Designing an antibody Fv against a Campylobacter glycosyltransferase

How can an antibody cover exposed hydrophobic side chains while accommodating the charged and polar groups around them? That was the problem posed by this site on a family 2 glycosyltransferase from Campylobacter, where isoleucines lay among lysines, acids and amides. Everything said here about structures and binding comes from computational prediction rather than measurement.

The target sequence was: MAYCLMLNLDCDASVKKYDVSIIVPVYNVENFIEKCATSLMKQDYESIEFIFVNDCTPDKSMEVLQQTLNKYPNRKDDVKIIKNQQNSGSSITRQNGLNIANGEYITFFGLR

The starting Fv was: VH: QVQLQQSGADLVRPGASVKLSCTASGFDITLYDLHWVKQRPEQGLEWIGRIDAGSRETKYAPKFQDKATLTADTSSNTAYLQLSSLTSEDTAVYYCGRMWYDDSWGQGTTLTVSS VL: DIVMTQSQKLMSTSVGDRVSITCKASQIIRNNLAWYQQKPGQSPKPLIYLASIRHTGVPDRFTGSGSGTDFTLTINNVQSDDLADYFCLQDSRSSTTFGAGTKLELK

Predicted structure:
């Protein structure tokens, strides 16, 4: 029930929410992100939203991430990928993930 | 930079088939779904379908299941839309595109079906 | 079979105004909604994804809001360059569908 009463948005209490949102900043982690994404996709708990936030990474992190995610089509609908307007650092990157998170509990996962 | 270059305009007869191409540069088509969209003159956008070029899995809108065939050639980084049994209703601009946070669209291919 | 309804086909506005374009889904789609702008003779240009996130380079006078079934694209301080067709799109694993579009023109 996000902000219905404050913003005059259409309130639909039936919109499904996740129990947990895991927010993963992505910047210069091409050597680590495969293991990270694999472990996240293998989680048995079903009510998890995964939010990867690309902080304008200059390396192949996003290609490696996408290759990894493609191996887990049953989780594909639970994954969100967003990109910062510019390289902004970890604090802004985490906030941008938080702004779209639908989980009741929020956790941040740092790769380095 | 990510770019999708589509084949040039085509004029075909009713009853024929045509194969439109969409070549990617700046990314590997096997990593992302590629979508095809139809737009008839002065009409809205219609989703035709998508292909995952890596797995070759396809999904079509019901209206296009018997009209369209999506394929890909990973060695040339090119996706294809084949349209069969052409009629005047198939006269349109056809777009290929990537969706998502980093989406990009081709310039469109104008197809004219005329006797 | 998710139908996206844009109830206004044509909206008239003036430069400097605030305009709200609506899109309604026939069933719940969470935040899997995008907005596109299209000018004559051009490809659709992405504006908003995940209901509220602007694509890189999109001016901040474009804002997206809503969740579930009811979504709004708001254009503040309309410029002449904003006169175009606007389409919503839902993109779920089971289907992808466009709204019929809303044309924004000058009064």
């Amino acid at each position: 029930m996000a902000y219905c009463l404050m913003l005059n948005l259409d309130c639909d209490a039936s919109v499904k929410k996740y129990d947990v949102s895991i927010i993963v900043p992505v910047y210069n982690v091409e050597n680590f992100i495969e293991k990270c994404a694999t472990s996240l996709m293998k989680q048995d708990y079903e009510s998890i939203e995964f939010i990867f936030v690309n902080d304008c990474t200059p390396d192949k992190s996003m290609e490696v991430l996408q290759q990894t995610l493609n191996k887990y089509p049953n989780r594909k609908d639970d994954v969100k990928i967003i990109k910062n307007q510019q390289n902004s650092g970890s604090s802004i990157t985490r906030q941008n993930g938080l702004n779209i998170a639908n989980g009741e509990y929020i956790t941040f996962f740092g790769l380095r | 930079q990510v770019q999708l270059q589509q084949s040039g305009a085509d004029l075909v007869r009713p009853g024929a088939s045509v194969k439109l191409s969409c070549t990617a540069s700046g990314f590997d088509i096997t990593l992302y779904d590629l979508h095809w969209v139809k737009q008839r003159p002065e009409q809205g956008l219609e989703w035709i379908g998508r292909i995952d070029a890596g797995s070759r899995e396809t999904k079509y809108a019901p209206k296009f299941q018997d009209k369209a065939t999506l394929t890909a050639d990973t060695s040339s980084n090119t996706a294809y839309l084949q349209l069969s049994s052409l009629t005047s209703e198939d006269t349109a601009v056809y777009y290929c595109g990537r969706m998502w946070y980093d989406d990009s669209w081709g310039q469109g291919t104008t197809l004219t079906v005329s006797s | 079979d998710i139908v996206m309804t844009q109830s206004q086909k044509l909206m008239s506005t003036s430069v400097g105004d605030r305009v709200s374009i609506t899109c309604k889904a026939s069933q719940i789609i969470r935040n899997n909604l995008a907005w596109y702008q299209q000018k004559p003779g051009q490809s659709p240009k992405p504006l908003i994804y995940l209901a509220s996130i602007r694509h890189t380079g999109v001016p901040d006078r474009f804002t997206g809001s809503g969740s579930g079934t009811d979504f709004t694209l708001t254009i503040n301080n309309v410029q002449s360059d904003d006169l175009a067709d606007y389409f919503c799109l839902q993109d779920s694993r089971s289907s992808t569908t466009f709204g019929a579009g809303t044309k924004l023109e000058l009064k």

Binder residues carry H: for the heavy chain or L: for the light chain, and target residues have no prefix. Numbering is sequential along each chain. Each mutant was compared with the parent sequence, meaning the best design up to that point.

With L:Ser52Ile, the binder's predicted hold on the target tightened. This CDR-L2 serine had only grazed Ile100, whereas isoleucine rested against both Asn99 and Ile100. The larger nonpolar side chain probably buried more of that helical surface, and the gain came even though L:Arg30 lost its contacts with Lys16 and Tyr18. The mutation was kept.

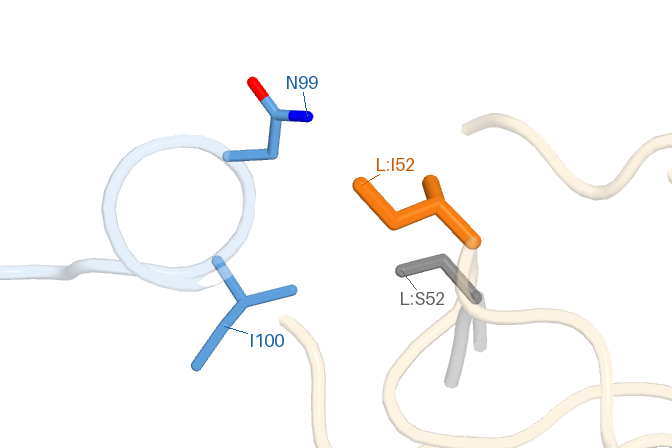
L:Ser52Ile beside Asn99 and Ile100, with the old side chain gray, the new one orange and target residues blue. Each close-up shows one of several predicted models, with close polar atoms joined by dashes; the text counts only contacts that most of the models share.

H:Tyr101Phe left the Fv a far weaker binder in the prediction. The CDR-H3 tyrosine had nestled against Met62, Ile81, Ile82 and Lys83, but phenylalanine found no lasting partner and the binder shifted position. The two residues differ only by a hydroxyl, which suggests that this polar group helped seat the ring.

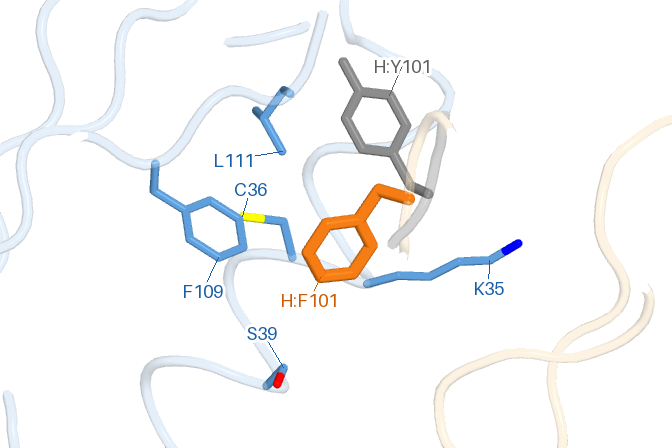
H:Tyr101Phe, with the parent binder overlaid on the mutant's pose, near Lys35, Cys36, Ser39, Phe109 and Leu111.

For H:Gly54Tyr, computed binding showed a gain over the parent sequence. Glycine in CDR-H2 had made no consistent contact, while the tyrosine lay against Asn70, plausibly covering surface that had been left open. A backbone hydrogen bond to Asn70 also passed from H:Leu31 to H:Thr30, and H:Leu31 reached Gln66. The tyrosine was carried forward.

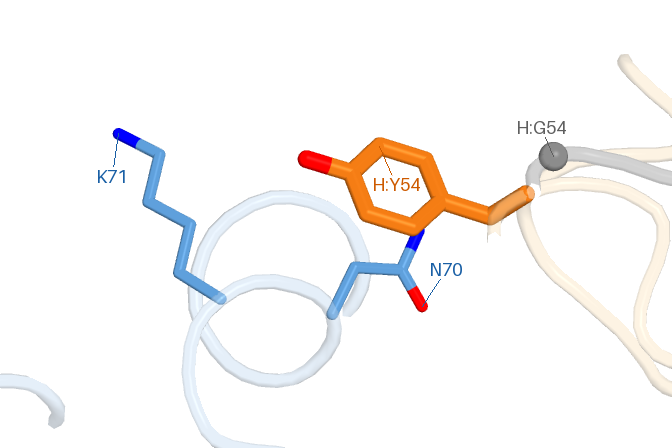
H:Gly54Tyr shown with Asn70 and Lys71.

The L:Tyr49Arg mutant was predicted to underperform the parent sequence by a wide margin. This framework tyrosine had both leaned on Ile82 and hydrogen-bonded to the backbone of Lys83. With arginine, the binder could not be placed reliably. A flexible cation was presumably a poor substitute for a flat ring on a strand bearing two lysines.

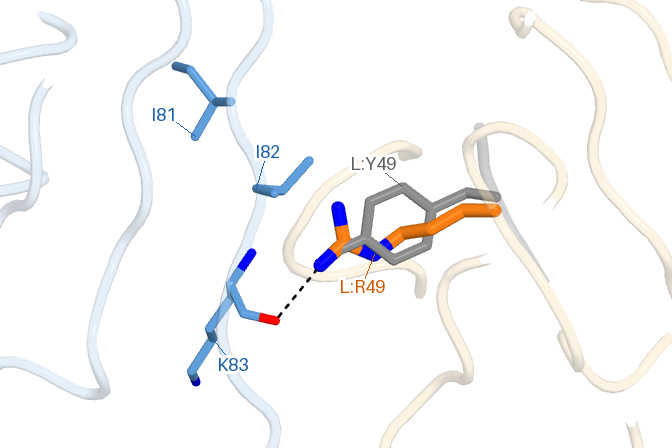
L:Tyr49Arg shown with Ile81, Ile82 and Lys83.

Engineered into the parent sequence, L:Arg30Met greatly loosened modelled binding. The CDR-L1 arginine had lain against Val15 and Asn102, close to the like charge of Lys17. Removing a repulsion might seem helpful, yet the mutant had no trustworthy docking arrangement. Arginine's reach or polar tip may have been worth more than its charge cost.

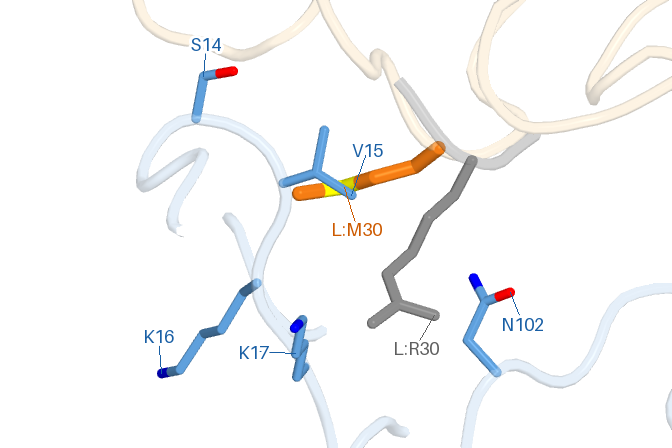
L:Arg30Met, with the mutant overlaid on the parent's pose, near Ser14, Val15, Lys16, Lys17 and Asn102.

With L:Ile52Leu, the predicted grip on the target loosened. Isoleucine had fitted against Asn99 and Ile100, but leucine merely brushed them. Since the two are isomers, shape probably mattered here as well as hydrophobicity: isoleucine branches nearer the backbone and apparently filled space that neither leucine nor serine did.

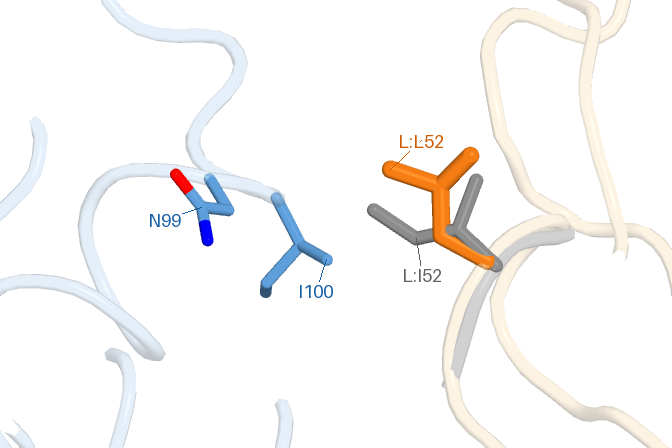
L:Ile52Leu shown with Asn99 and Ile100.

L:His55Gln left the Fv about as good a binder, by prediction, and was not adopted. Both residues hydrogen-bonded to Gln85 through the CDR-L2 backbone, which likely explains the tolerance. New contacts from H:Tyr101 to Asn54 and from L:Ile53 to Ile82 brought no clear benefit.

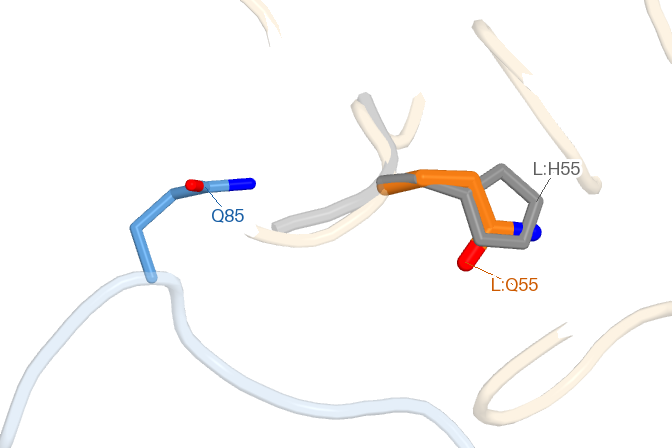
L:His55Gln shown with Gln85.

For H:Tyr54Trp together with H:Asp102Leu, the computed result was a large loss relative to the parent sequence. Tryptophan gave up the tyrosine's contact with Asn70, while leucine, replacing a CDR-H3 aspartate with no regular partner, only skimmed Lys83. H:Tyr101 also came away from Ile82 and Lys83, and L:Arg30 from Val15. The bulkier ring, an altered CDR-H3 loop or both could have been responsible.

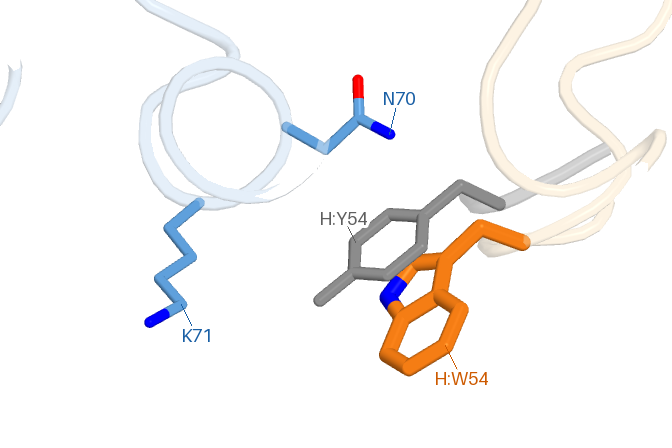
H:Tyr54Trp shown with Asn70 and Lys71.

The H:Thr30Val mutant fell far short of the parent sequence in predicted binding. The backbone hydrogen bond from this CDR-H1 position to Asn70 survived, and the only loss was the proximity of L:Arg30 to Lys17, so the contacts did not explain the result. Valine replaces threonine's hydroxyl with a methyl, and that hydroxyl may have supported the loop.

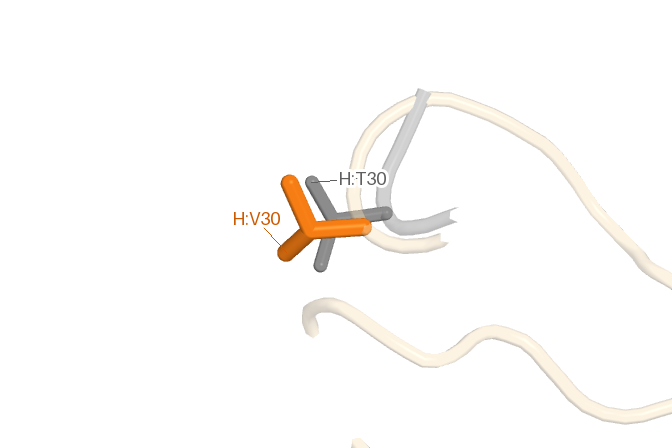
H:Thr30Val, with no target residue near enough to be drawn.

Introduced together, H:Asp52Asn and L:Ile53Val tightened modelled binding. In CDR-H2, the aspartate's salt bridge with Lys76 gave way to a hydrogen bond from asparagine to Asn70. In CDR-L2, isoleucine had touched Ile100, whereas the smaller valine settled on Ile82. H:Tyr101 also gained contact with Met62. Amide pairing or a closer nonpolar fit could have helped, but neither mutation was tested alone. Both joined the parent sequence.

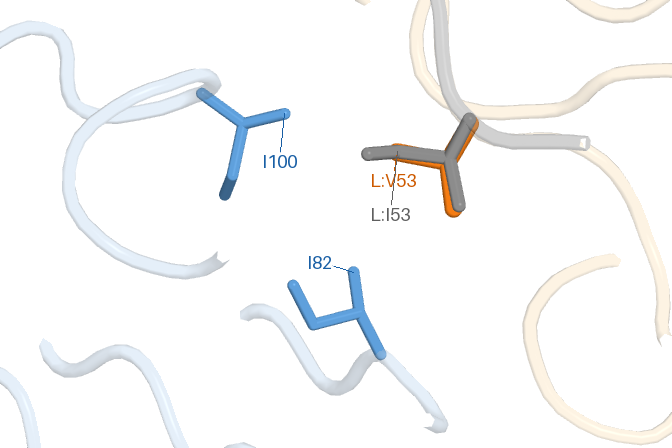
L:Ile53Val shown with Ile82 and Ile100.

With H:Asn52Leu and L:Asn32Thr, the predicted hold was essentially unchanged. Leucine could not keep the side-chain hydrogen bond to Asn70, and threonine in CDR-L1 lost a glancing contact with Lys80. Among other rearrangements, H:Tyr101 left Lys83, while L:Ile2 met Asp12 and L:Gln27 met Asp10. Gains may have offset losses, and the pair was set aside.

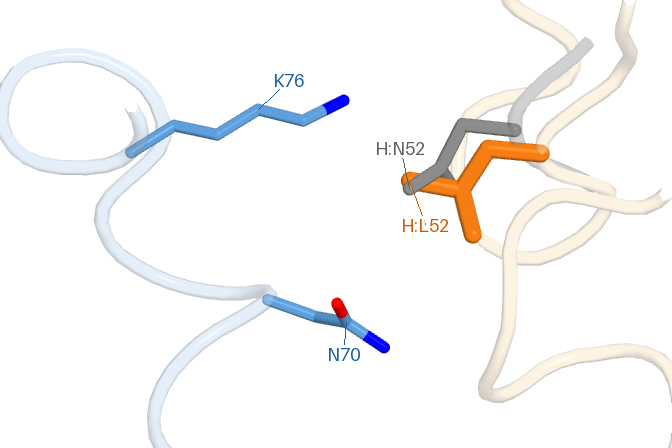
H:Asn52Leu shown with Asn70 and Lys76.

H:Tyr101Lys made the Fv a much weaker predicted binder. Tyrosine had hydrogen-bonded to Asn54 while contacting Met62, Ile81, Ile82 and Lys83. Lysine instead formed a salt bridge with Asp12 in a displaced complex. Taken with the phenylalanine mutant, this suggested that the site needed both the ring and its hydroxyl.

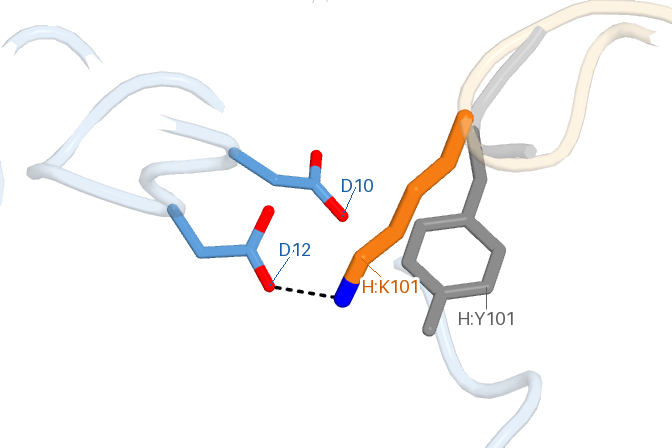
H:Tyr101Lys, with the parent binder overlaid on the mutant's pose, near Asp10 and Asp12.

For H:Asp28Lys combined with H:Leu34Met, computed binding was on a par with the parent sequence. Neither CDR-H1 position engaged the target consistently before or after, which probably explains why even a charge reversal mattered little. Neither mutation was retained.

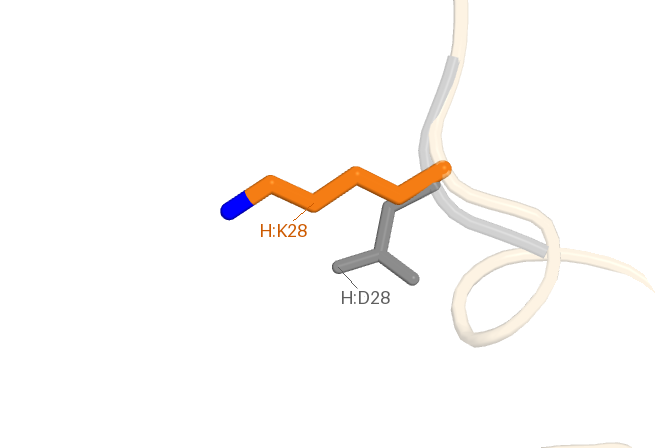
H:Asp28Lys in the double mutant, with no target residue near enough to be drawn.

The L:His55Glu mutant roughly matched the parent sequence in the prediction and was not kept. The backbone bond to Gln85 persisted, as it had with glutamine, again suggesting that the side chain was secondary. Elsewhere, L:Arg93 gained a hydrogen bond to the Ala13 backbone, and H:Asn52 lost its bond to Asn70.

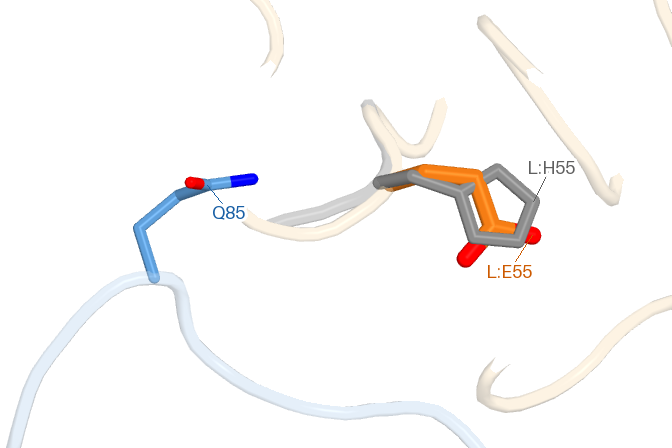
L:His55Glu shown with Gln85.

Placed alone in the parent sequence, H:Asp28Lys preserved modelled binding. Neither aspartate nor lysine had a stable partner on the target. H:Leu31 gained a backbone bond to Asn70 and L:Ser92 met Ser14, but with no evident advantage, so the aspartate stayed.

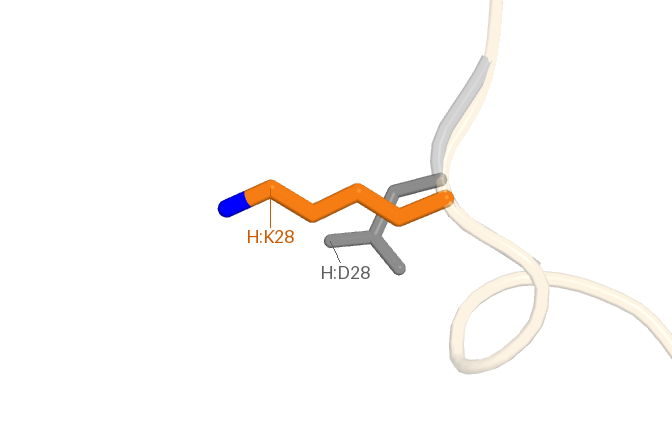
H:Asp28Lys as a single mutation, with no target residue near enough to be drawn.

The best design overall carried L:Ser52Ile, H:Gly54Tyr, H:Asp52Asn and L:Ile53Val. It was predicted to bind far better than the starting Fv, and its interface was modelled with confidence.

Its sequence was: VH: QVQLQQSGADLVRPGASVKLSCTASGFDITLYDLHWVKQRPEQGLEWIGRINAYSRETKYAPKFQDKATLTADTSSNTAYLQLSSLTSEDTAVYYCGRMWYDDSWGQGTTLTVSS VL: DIVMTQSQKLMSTSVGDRVSITCKASQIIRNNLAWYQQKPGQSPKPLIYLAIVRHTGVPDRFTGSGSGTDFTLTINNVQSDDLADYFCLQDSRSSTTFGAGTKLELK

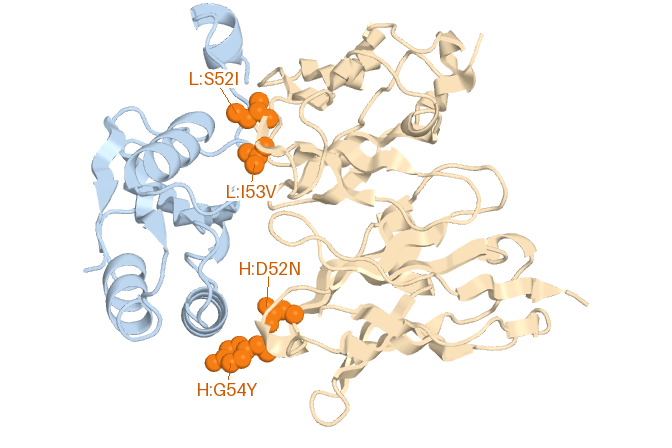
The whole final complex, with the target pale blue, the binder pale orange and side chains that differ from the start as orange spheres.

Against this target, the predictions favored tyrosines at H:101 and L:49, each pairing a ring on the Ile81 to Lys83 strand with a hydrogen bond. They favored isoleucine over serine or leucine at L:52, facing Asn99 and Ile100, and tyrosine at H:54, against Asn70. Asparagine at H:52 and valine at L:53 were beneficial as a pair, although the asparagine's hydrogen bond appeared dispensable. H:Leu31 against the Glu63 to Gln67 helix and the salt bridges from H:Asp33 to Lys76 and L:Arg93 to Asp77 also belonged to the interface, but went untested.

The predictions also favored keeping H:Thr30 and L:Arg30, where nonpolar replacements were costly for reasons the contacts left unclear. They disfavored removing the hydroxyl of H:Tyr101, replacing either strand-facing tyrosine with a cation, and combining H:Tyr54Trp with H:Asp102Leu. The clearest room for variation lay at H:28, which had no stable target partner, and at L:55, which met the target through its backbone.